User: The target is a DUF234 domain-containing protein from unclassified Syntrophus, possibly just one domain of it.

Target sequence: MWIAETFDQFVAAAYEEVCREKCFSLMKEGRMAFTAIGRWWDRNEEADIVALDEEGGTAWFGECKWSRNKVGIDVYEDLVRKAGLVTWRAGVRRDRFILFSRSGFTEAMTARALQDGVLLK

Starting nanobody, numbered sequentially along the chain: QVQLQESGGGLVQAGGSLRLSCAGSGRISDFAVVAWFRQAPGKEREFVSSIFFEDDIMVYRDSVKGRFTIARDNAANAVYLQMNSLKPEDTAVYYCAAIAAEDDSKYWGQGTQVTVSS

This is the structural model for those sequences.
């Protein structure tokens, strides 16, 4: 017998692959550039997307939220904190951020994204 | 109420093909995602493939990539799983599952048996 939270776990993992495909589409549109993309983790920390532009010196950090809840500033601020733990070209790279949400974003997050240049998808 | 029903299962020799259908009593375009799972005797149910309806992005477990293709057909109100180059290890009951876009309601079909003989 199979329970509902296991289904949600598989769908959430599949959604991360959807989000990576969207990153490739954004690259075709010229809105992102990267030469490598993947999931990042270190000890107790995880980020769903780290995309590295090795030629341009930019690191993209992303979270993929498969949830009925709108994504708020807390998710973004936690992602910024995690980006600070990533050692690739630390101190000299440019950091960029992207958030993906099944259910959209709070008004506060939308306003913050305009201020900070965060991509919301 | 939405109910899902699979069809297209059966017995096939290794190397053969089958096409599974997943249809519902409601409109399939009302789903956010439709997925196929399978379960072999004595094993856990495992993910096979999904299609996310916002952008028609398809996801596959590694062992079926290049052999299986998921697709939706809104006119036929169905999602298909085309299974090519079938192997005995693909033998399982295949389940269609979906999540409604509006309210996150989840639906499962009854399953269809696929048996691949060596």
């Amino acid at each position: 017998m199979w329970i509902a939270e296991t289904f949600d776990q598989f769908v959430a993992a599949a959604y991360e692959e959807v989000c990576r495909e969207k990153c490739f589409s954004l690259m075709k549109e010229g809105r992102m550039a990267f030469t490598a993309i993947g999931r990042w983790w270190d000890r107790n920390e995880e980020a769903d997307i780290v995309a590295l532009d090795e030629e341009g010196g930019t690191a993209w950090f992303g979270e993929c939220k498969w949830s009925r809840n709108k994504v708020g500033i807390d998710v973004y601020e936690d992602l910024v904190r995690k980006a600070g733990l990533v050692t690739w070209r630390a101190g000299v790279r440019r950091d960029r951020f992207i958030l993906f949400s099944r259910s959209g974003f709070t008004e506060a997050m939308t306003a913050r994204a305009l201020q900070d240049g965060v991509l919301l998808k | 109420q939405v109910q899902l029903q699979e069809s297209g299962g059966g017995l096939v020799q290794a190397g053969g093909s089958l096409r599974l259908s997943c249809a519902g009593s409601g409109r399939i375009s009302d789903f956010a995602v439709v997925a196929w799972f399978r379960q072999a005797p004595g094993k856990e149910r495992e993910f096979v493939s999904s299609i996310f309806f916002e952008d028609d992005i398809m996801v596959y477990r590694d062992s079926v990539k290049g052999r299986f293709t998921i697709a939706r057909d809104n006119a036929a109100n169905a999602v298909y799983l085309q299974m090519n180059s079938l192997k005995p290890e693909d033998t399982a009951v295949y389940y269609c599952a979906a999540i409604a876009a509006e309210d996150d309601s989840k639906y499962w079909g009854q399953g269809t048996q696929v048996t691949v003989s060596s």

Reply: All structures and binding effects here are computed, and none is measured.

User: I'm deciding whether to order a candidate with D55I and K106H. Does it bind better or worse than the starting design, our baseline?

Reply: Worse; predicted binding drops. Originally, the binder's Asp55 in CDR2 forms a salt bridge with target Lys22, while its Lys106 in CDR3 pairs with target Asp8 and rests against Phe7. Isoleucine is uncharged and histidine mostly so, which may cost both bridges, but the candidate has no reliable modelled pose to check. The baseline stays.

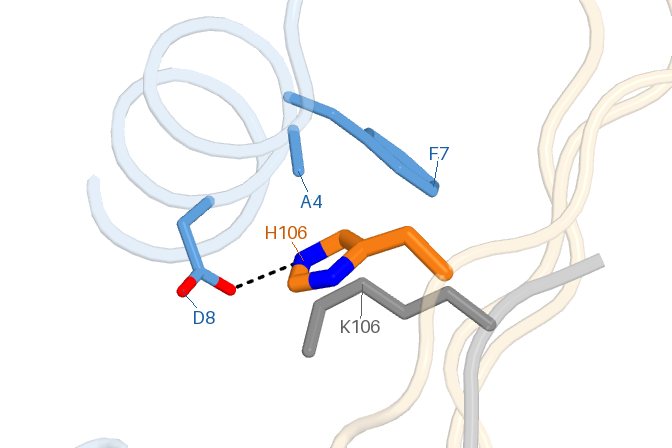
K106H near target Ala4, Phe7 and Asp8, with the old side chain gray, the new one orange and target residues blue. These views use one predicted model apiece and draw its polar contacts as dashes; the text follows the consensus of the predictions, so the two can differ.

User: Tell me whether F52L with I57L affects binding.

Reply: It seems to: predicted binding weakens sharply, so neither edit is kept. In the baseline's CDR2, Phe52 covers target Val11, Ala14, Tyr15, Val18 and Trp66, and Ile57 meets target Val18, Glu21 and Lys22. Leucine may be a poor substitute for a broad ring on that largely hydrophobic patch, though no dependable pose emerges.

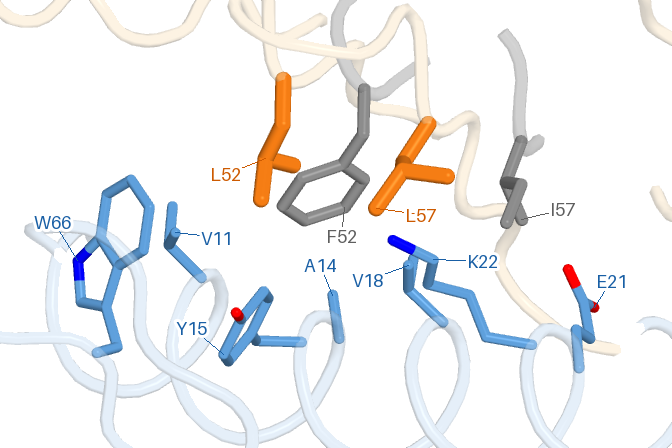
F52L and I57L near target Val11, Tyr15, Val18, Lys22 and Trp66.

User: Does a candidate with D55Y and V59I hold the target more tightly?

Reply: Seemingly not; its predicted grip loosens, and the baseline stands. Tyrosine removes the charge that binder Asp55 offers target Lys22. Isoleucine adds bulk where CDR2's Val59 lies against Ala14 and Glu17 on the target's helix. Either could matter, and the pose is too uncertain to say which.

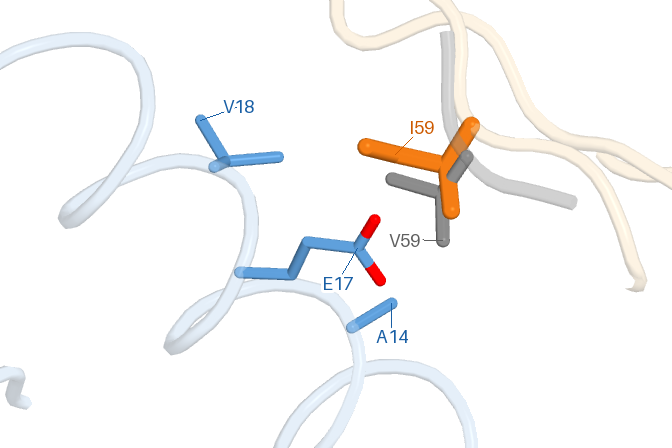
V59I beside target Ala14, Glu17 and Val18.

User: Do A32V, I99D and A101F together improve binding, or are they a liability?

Reply: They improve predicted binding, and this becomes the baseline. In CDR1, Val32 settles against target Trp66, which alanine only grazed. In CDR3, Asp99 keeps isoleucine's contact with target Phe7, loses Val11 and sits near the like-charged Asp8, but takes over the salt bridge to target Arg102 from binder Asp104. Binder Phe101 adds a backbone hydrogen bond to target Arg102 and touches Ser103. A closer fit to the target's loops plausibly explains the gain.

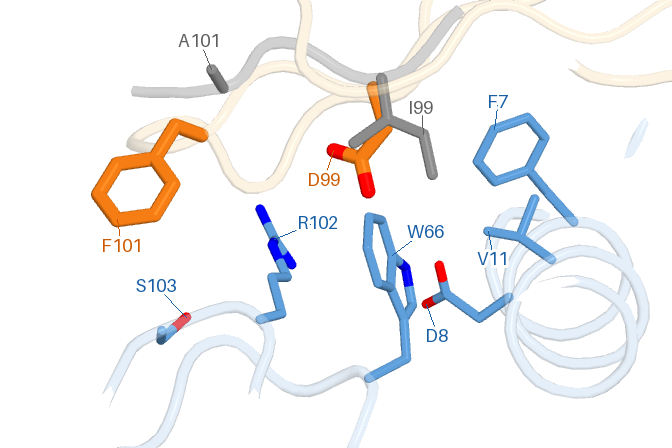
I99D and A101F among target Phe7, Asp8, Trp66, Arg102 and Ser103.

User: Would I57A with F101R bind better or worse than that baseline?

Reply: Better; predicted binding improves, and both edits carry forward. Binder Ala57 keeps target Val18 but gives up Lys22. Binder Arg101 leaves target Arg102 and Ser103 and makes a backbone hydrogen bond to target Arg68, as binder Asp103 now does too. Binder Val33 also gains target Phe7, while Val59 loses Glu17. The gain may reflect a reseated CDR3, but the edits' shares can't be separated.

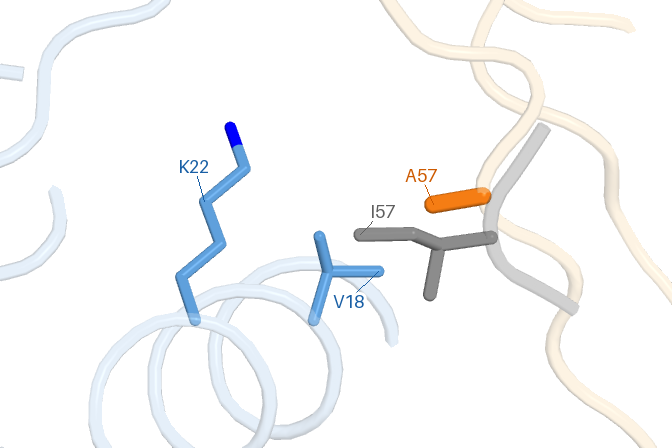
I57A near target Val18 and Lys22.

User: Do V32A and D104W affect binding?

Reply: They seem to: predicted binding improves, giving a new baseline. The binder's restored Ala32 still touches target Trp66. In CDR3, Trp104 trades aspartate's salt bridge with target Arg68 for packing across Trp66, Ser67, Arg68 and Arg102. A broad indole ring suits aromatic and arginine neighbors, so it is the likelier contributor. Binder Arg101 also gains a backbone hydrogen bond to target Arg102.

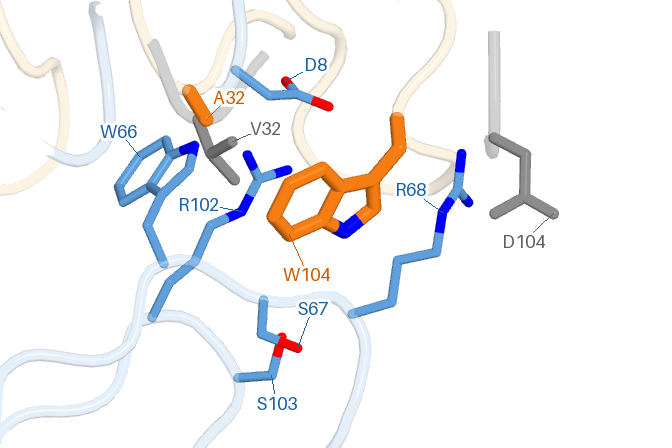
D104W and V32A near target Trp66, Ser67, Arg68 and Arg102.

User: Does a candidate with D55E and R101F hold on more tightly?

Reply: Seemingly not; its predicted grip stays similar, so the baseline is unchanged. Binder Glu55 exchanges the salt bridge with target Lys22 for contact with Val18. Binder Phe101 makes the same backbone hydrogen bond to target Arg102 as arginine does, while binder Asp103 loses its bond to Arg68. The Lys22 bridge looks replaceable, unless the edits offset each other.

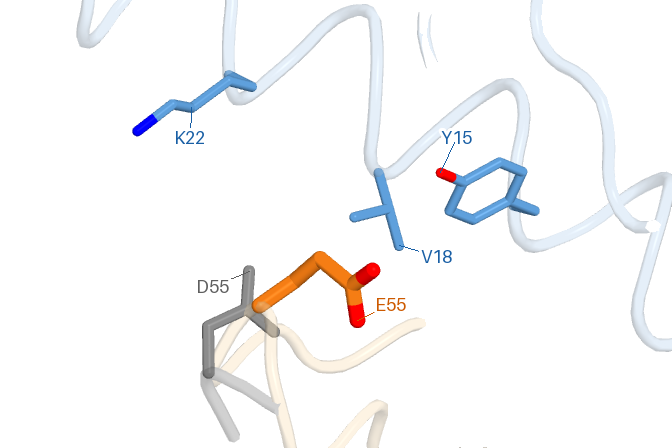
D55E near target Tyr15, Val18 and Lys22.

User: Is combining F52Y, D55L, A100P and K106R an improvement or a liability?

Reply: It's a large predicted liability, and none is kept. Binder Tyr52 hydrogen-bonds to the backbone of target Val11 but loses Ala14. Binder Leu55 swaps the Lys22 salt bridge for a backbone hydrogen bond and packing on target Tyr15, Val18, Cys19, Phe100 and Lys121. In CDR3, Pro100 preserves the backbone bond to target Arg102, and Arg106 preserves the Asp8 bridge while bonding to Ala4's backbone. These contacts don't explain the drop, although a hydroxyl in a hydrophobic patch or a loop-stiffening proline could be costly.

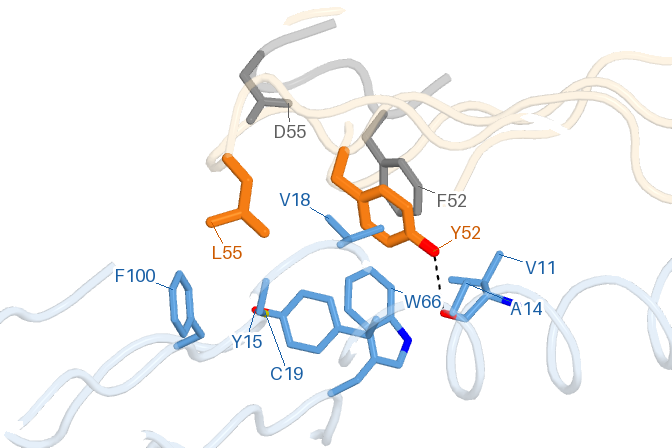
F52Y and D55L among target Val11, Ala14, Tyr15, Val18, Cys19 and Phe100.

User: Would A100L with W104L bind better or worse?

Reply: Much worse; predicted binding drops steeply, and the baseline stays. Binder Leu104 touches only target Arg68, abandoning tryptophan's contacts with Trp66, Ser67 and Arg102. Binder Leu100 retains the backbone hydrogen bond to target Arg102, but neighboring Arg101 loses its own. This suggests hydrophobicity alone is insufficient at binder position 104, though Leu100 may share the blame.

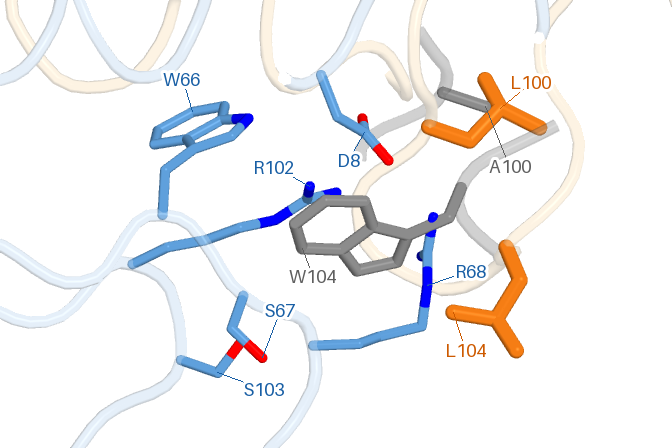
W104L and A100L near target Trp66, Ser67, Arg68 and Arg102.

User: Tell me whether A32N and D99Q affect binding.

Reply: They don't appear to in the prediction, so the baseline remains. Binder Asn32 stays on target Trp66 and adds a hydrogen bond to Arg102. Binder Gln99 stays on target Phe7, hydrogen-bonds to Trp66 and escapes the like charge of Asp8, but gives up the Arg102 salt bridge. Binder Ala100 and Arg101 also lose their backbone bonds to that arginine. Gains and losses may roughly cancel.

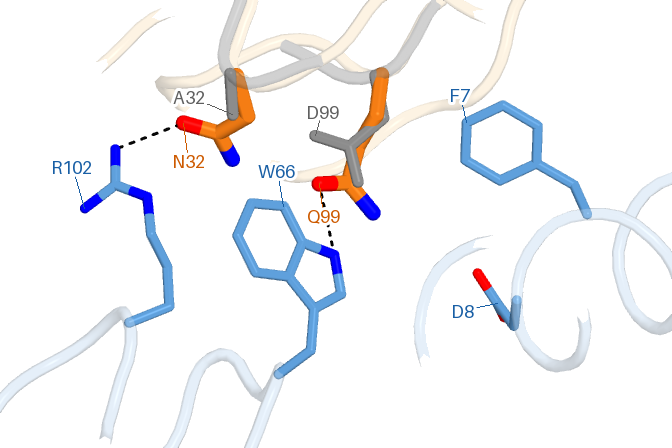
D99Q and A32N near target Phe7, Asp8, Trp66 and Arg102.

User: Does a candidate with R101A and W104D grip more tightly?

Reply: Seemingly not; its modelled grip loosens, and it is set aside. Binder Ala101 only brushes target Arg102, without arginine's backbone hydrogen bond. Binder Asp104 forms a salt bridge with target Arg102 and still touches Arg68, but loses Trp66 and Ser67 and lies near the negative Asp8. An ion pair apparently doesn't make up for what these reversions remove.

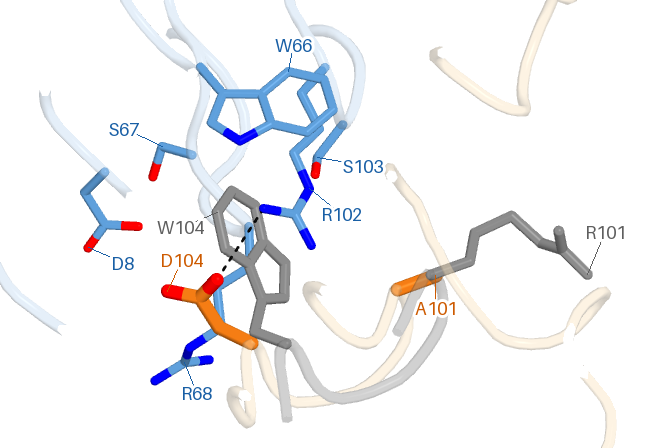
W104D and R101A near target Asp8, Trp66, Arg68 and Arg102.

User: Do V33Y, F52V, A97I and A98M improve binding, or are they a liability?

Reply: They're a severe predicted liability, so the baseline holds. Its Val33, in CDR1, fits against target Phe7, Val11 and Trp66. In CDR3, Ala97 rests on target Phe7 and Ala98 skims it. Enlarging all three may crowd that spot, while valine at binder position 52 removes the ring covering the helix. Without a trustworthy pose, both explanations are tentative.

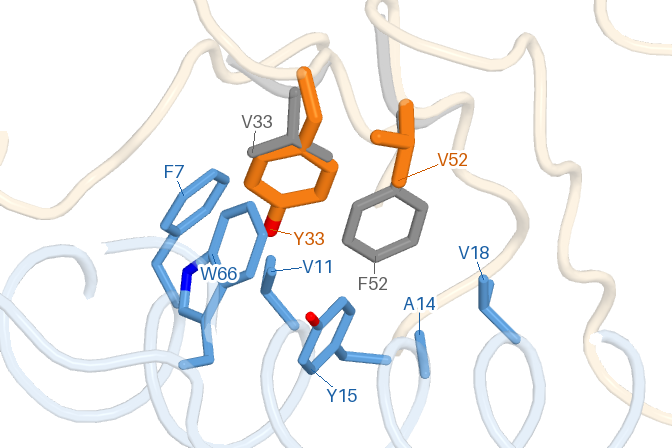
V33Y and F52V, laid onto the baseline's pose, near target Phe7, Val11, Tyr15 and Trp66.

User: Would a candidate with A32Q, D55E, M58Q and K106E bind better or worse?

Reply: Better; predicted binding improves, and all four enter the baseline. Binder Gln32 keeps target Trp66 and adds a hydrogen bond to Arg102. Binder Glu55 trades the Lys22 bridge for packing on target Tyr15 and Val18, while CDR2 position 58 makes no lasting contact before or after. Binder Glu106 touches target Ala4 and Phe7 and removes a positive charge near Arg68, but now faces Asp8 with a like charge. Target Arg102 gains contact with binder Glu54, yet loses its bridge to Asp99 and its backbone bonds to Ala100 and Arg101. Such mixed changes don't clearly account for the gain.

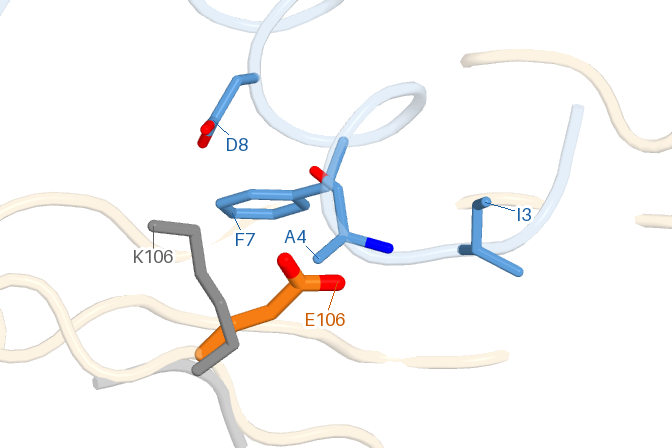
K106E beside target Ile3, Ala4, Phe7 and Asp8.

User: Do A57I, V59W, W104Y and E106V affect binding?

Reply: They seem to: predicted binding weakens, and none carries forward. Binder Ile57 reaches past target Val18 to Glu21 and Lys22, Trp59 adds a hydrogen bond to target Glu17, and Val106 keeps target Ala4 and Phe7 without the charge conflict. However, binder Tyr104 leaves target Trp66 and Ser67, hydrogen-bonding to Arg68 and Ser103 instead, and binder Gln32 also loses Trp66. Uncovering that target ring may outweigh the additions.

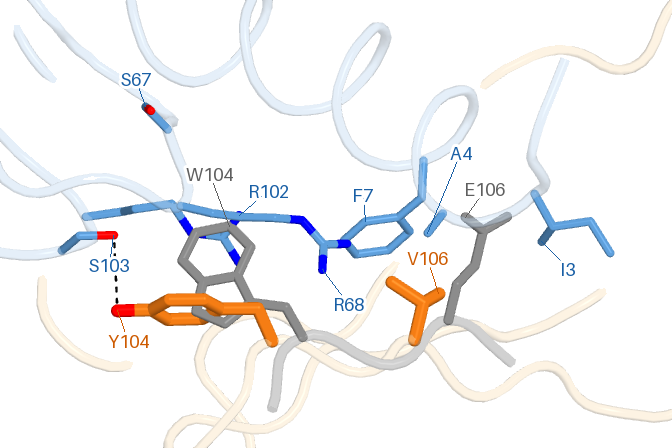
W104Y and E106V near target Ala4, Phe7, Arg68, Arg102 and Ser103.

User: Does a candidate with Q32D, V33M, F52W and R101S hold on more tightly?

Reply: Seemingly not; its predicted grip loosens greatly, and the baseline stays. Binder Asp32 forms a salt bridge with target Arg102 but leaves Trp66, and binder Met33 keeps only target Val11, losing Phe7 and Trp66. Binder Trp52 touches the same residues as phenylalanine, while Ser101 removes a like charge near target Arg102 and scarcely reaches it. CDR1's lost packing is a plausible cause, though the larger ring at position 52 could contribute.

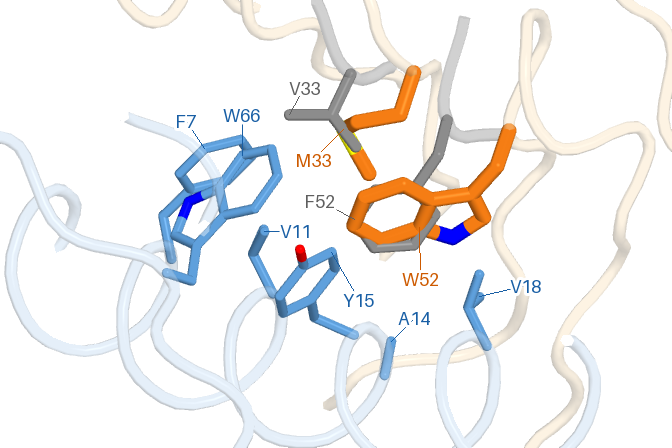
F52W and V33M among target Phe7, Val11, Tyr15, Val18 and Trp66.

User: Is E54S with A97T an improvement or a liability?

Reply: It's a predicted liability, and both are dropped. In CDR2, Ser54 hydrogen-bonds to target Arg102, where glutamate packed. Binder Thr97 touches target Phe7, as alanine did. The contacts don't show a clear cause; losing a negative charge near the arginine or putting a hydroxyl against the ring could each hurt.

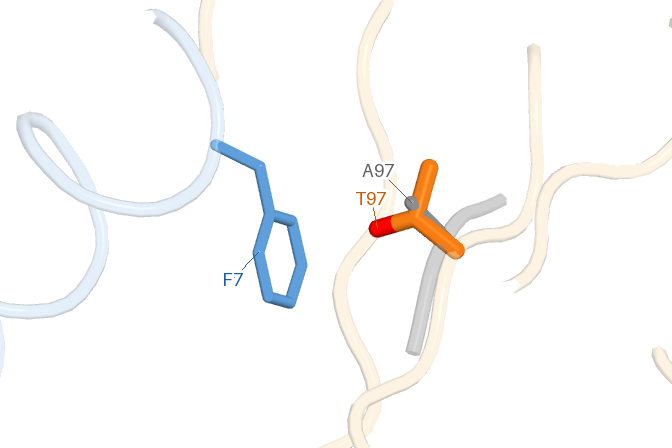
A97T beside target Phe7.

User: Which design comes out best, and what does this target want from a binder?

Reply: The best is the current baseline, predicted to bind far better than the start. It carries A32Q, D55E, I57A, M58Q, I99D, A101R, D104W and K106E.

Final sequence: QVQLQESGGGLVQAGGSLRLSCAGSGRISDFQVVAWFRQAPGKEREFVSSIFFEEDAQVYRDSVKGRFTIARDNAANAVYLQMNSLKPEDTAVYYCAADAREDWSEYWGQGTQVTVSS

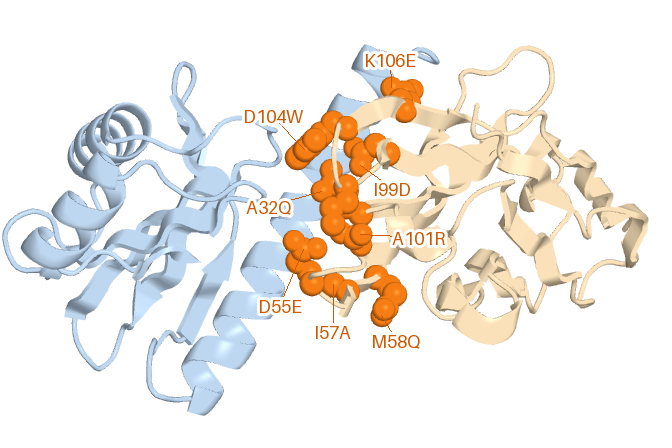
The final complex, with the target pale blue, the binder pale orange and side chains that differ from the start as orange spheres.

Every candidate combines edits, so preferences at single positions are inferences. The predictions favor hydrophobic coverage of the target's helix. Binder Phe52 spans target Val11, Ala14, Tyr15 and Val18 and reaches Trp66, while framework residues Phe37, Phe47 and Trp108 cover target Phe7 and Phe10. Compact side chains at binder positions 33, 57, 59 and 97 complete that surface.

On the target's loops, the predictions favor tryptophan at binder position 104, lying across Trp66, Ser67, Arg68 and Arg102. Binder position 32 accepts small or neutral polar residues that stay on target Trp66, and position 55 fares best when acidic. Binder positions 99 and 101 are more tolerant, and the salt bridges to target Asp8, Lys22 and Arg102 all appear dispensable.

The predictions argue against replacing binder Phe52, Ala100 or Trp104, enlarging the small residues facing the helix, or trading packing on target Trp66 for extra polar bonds.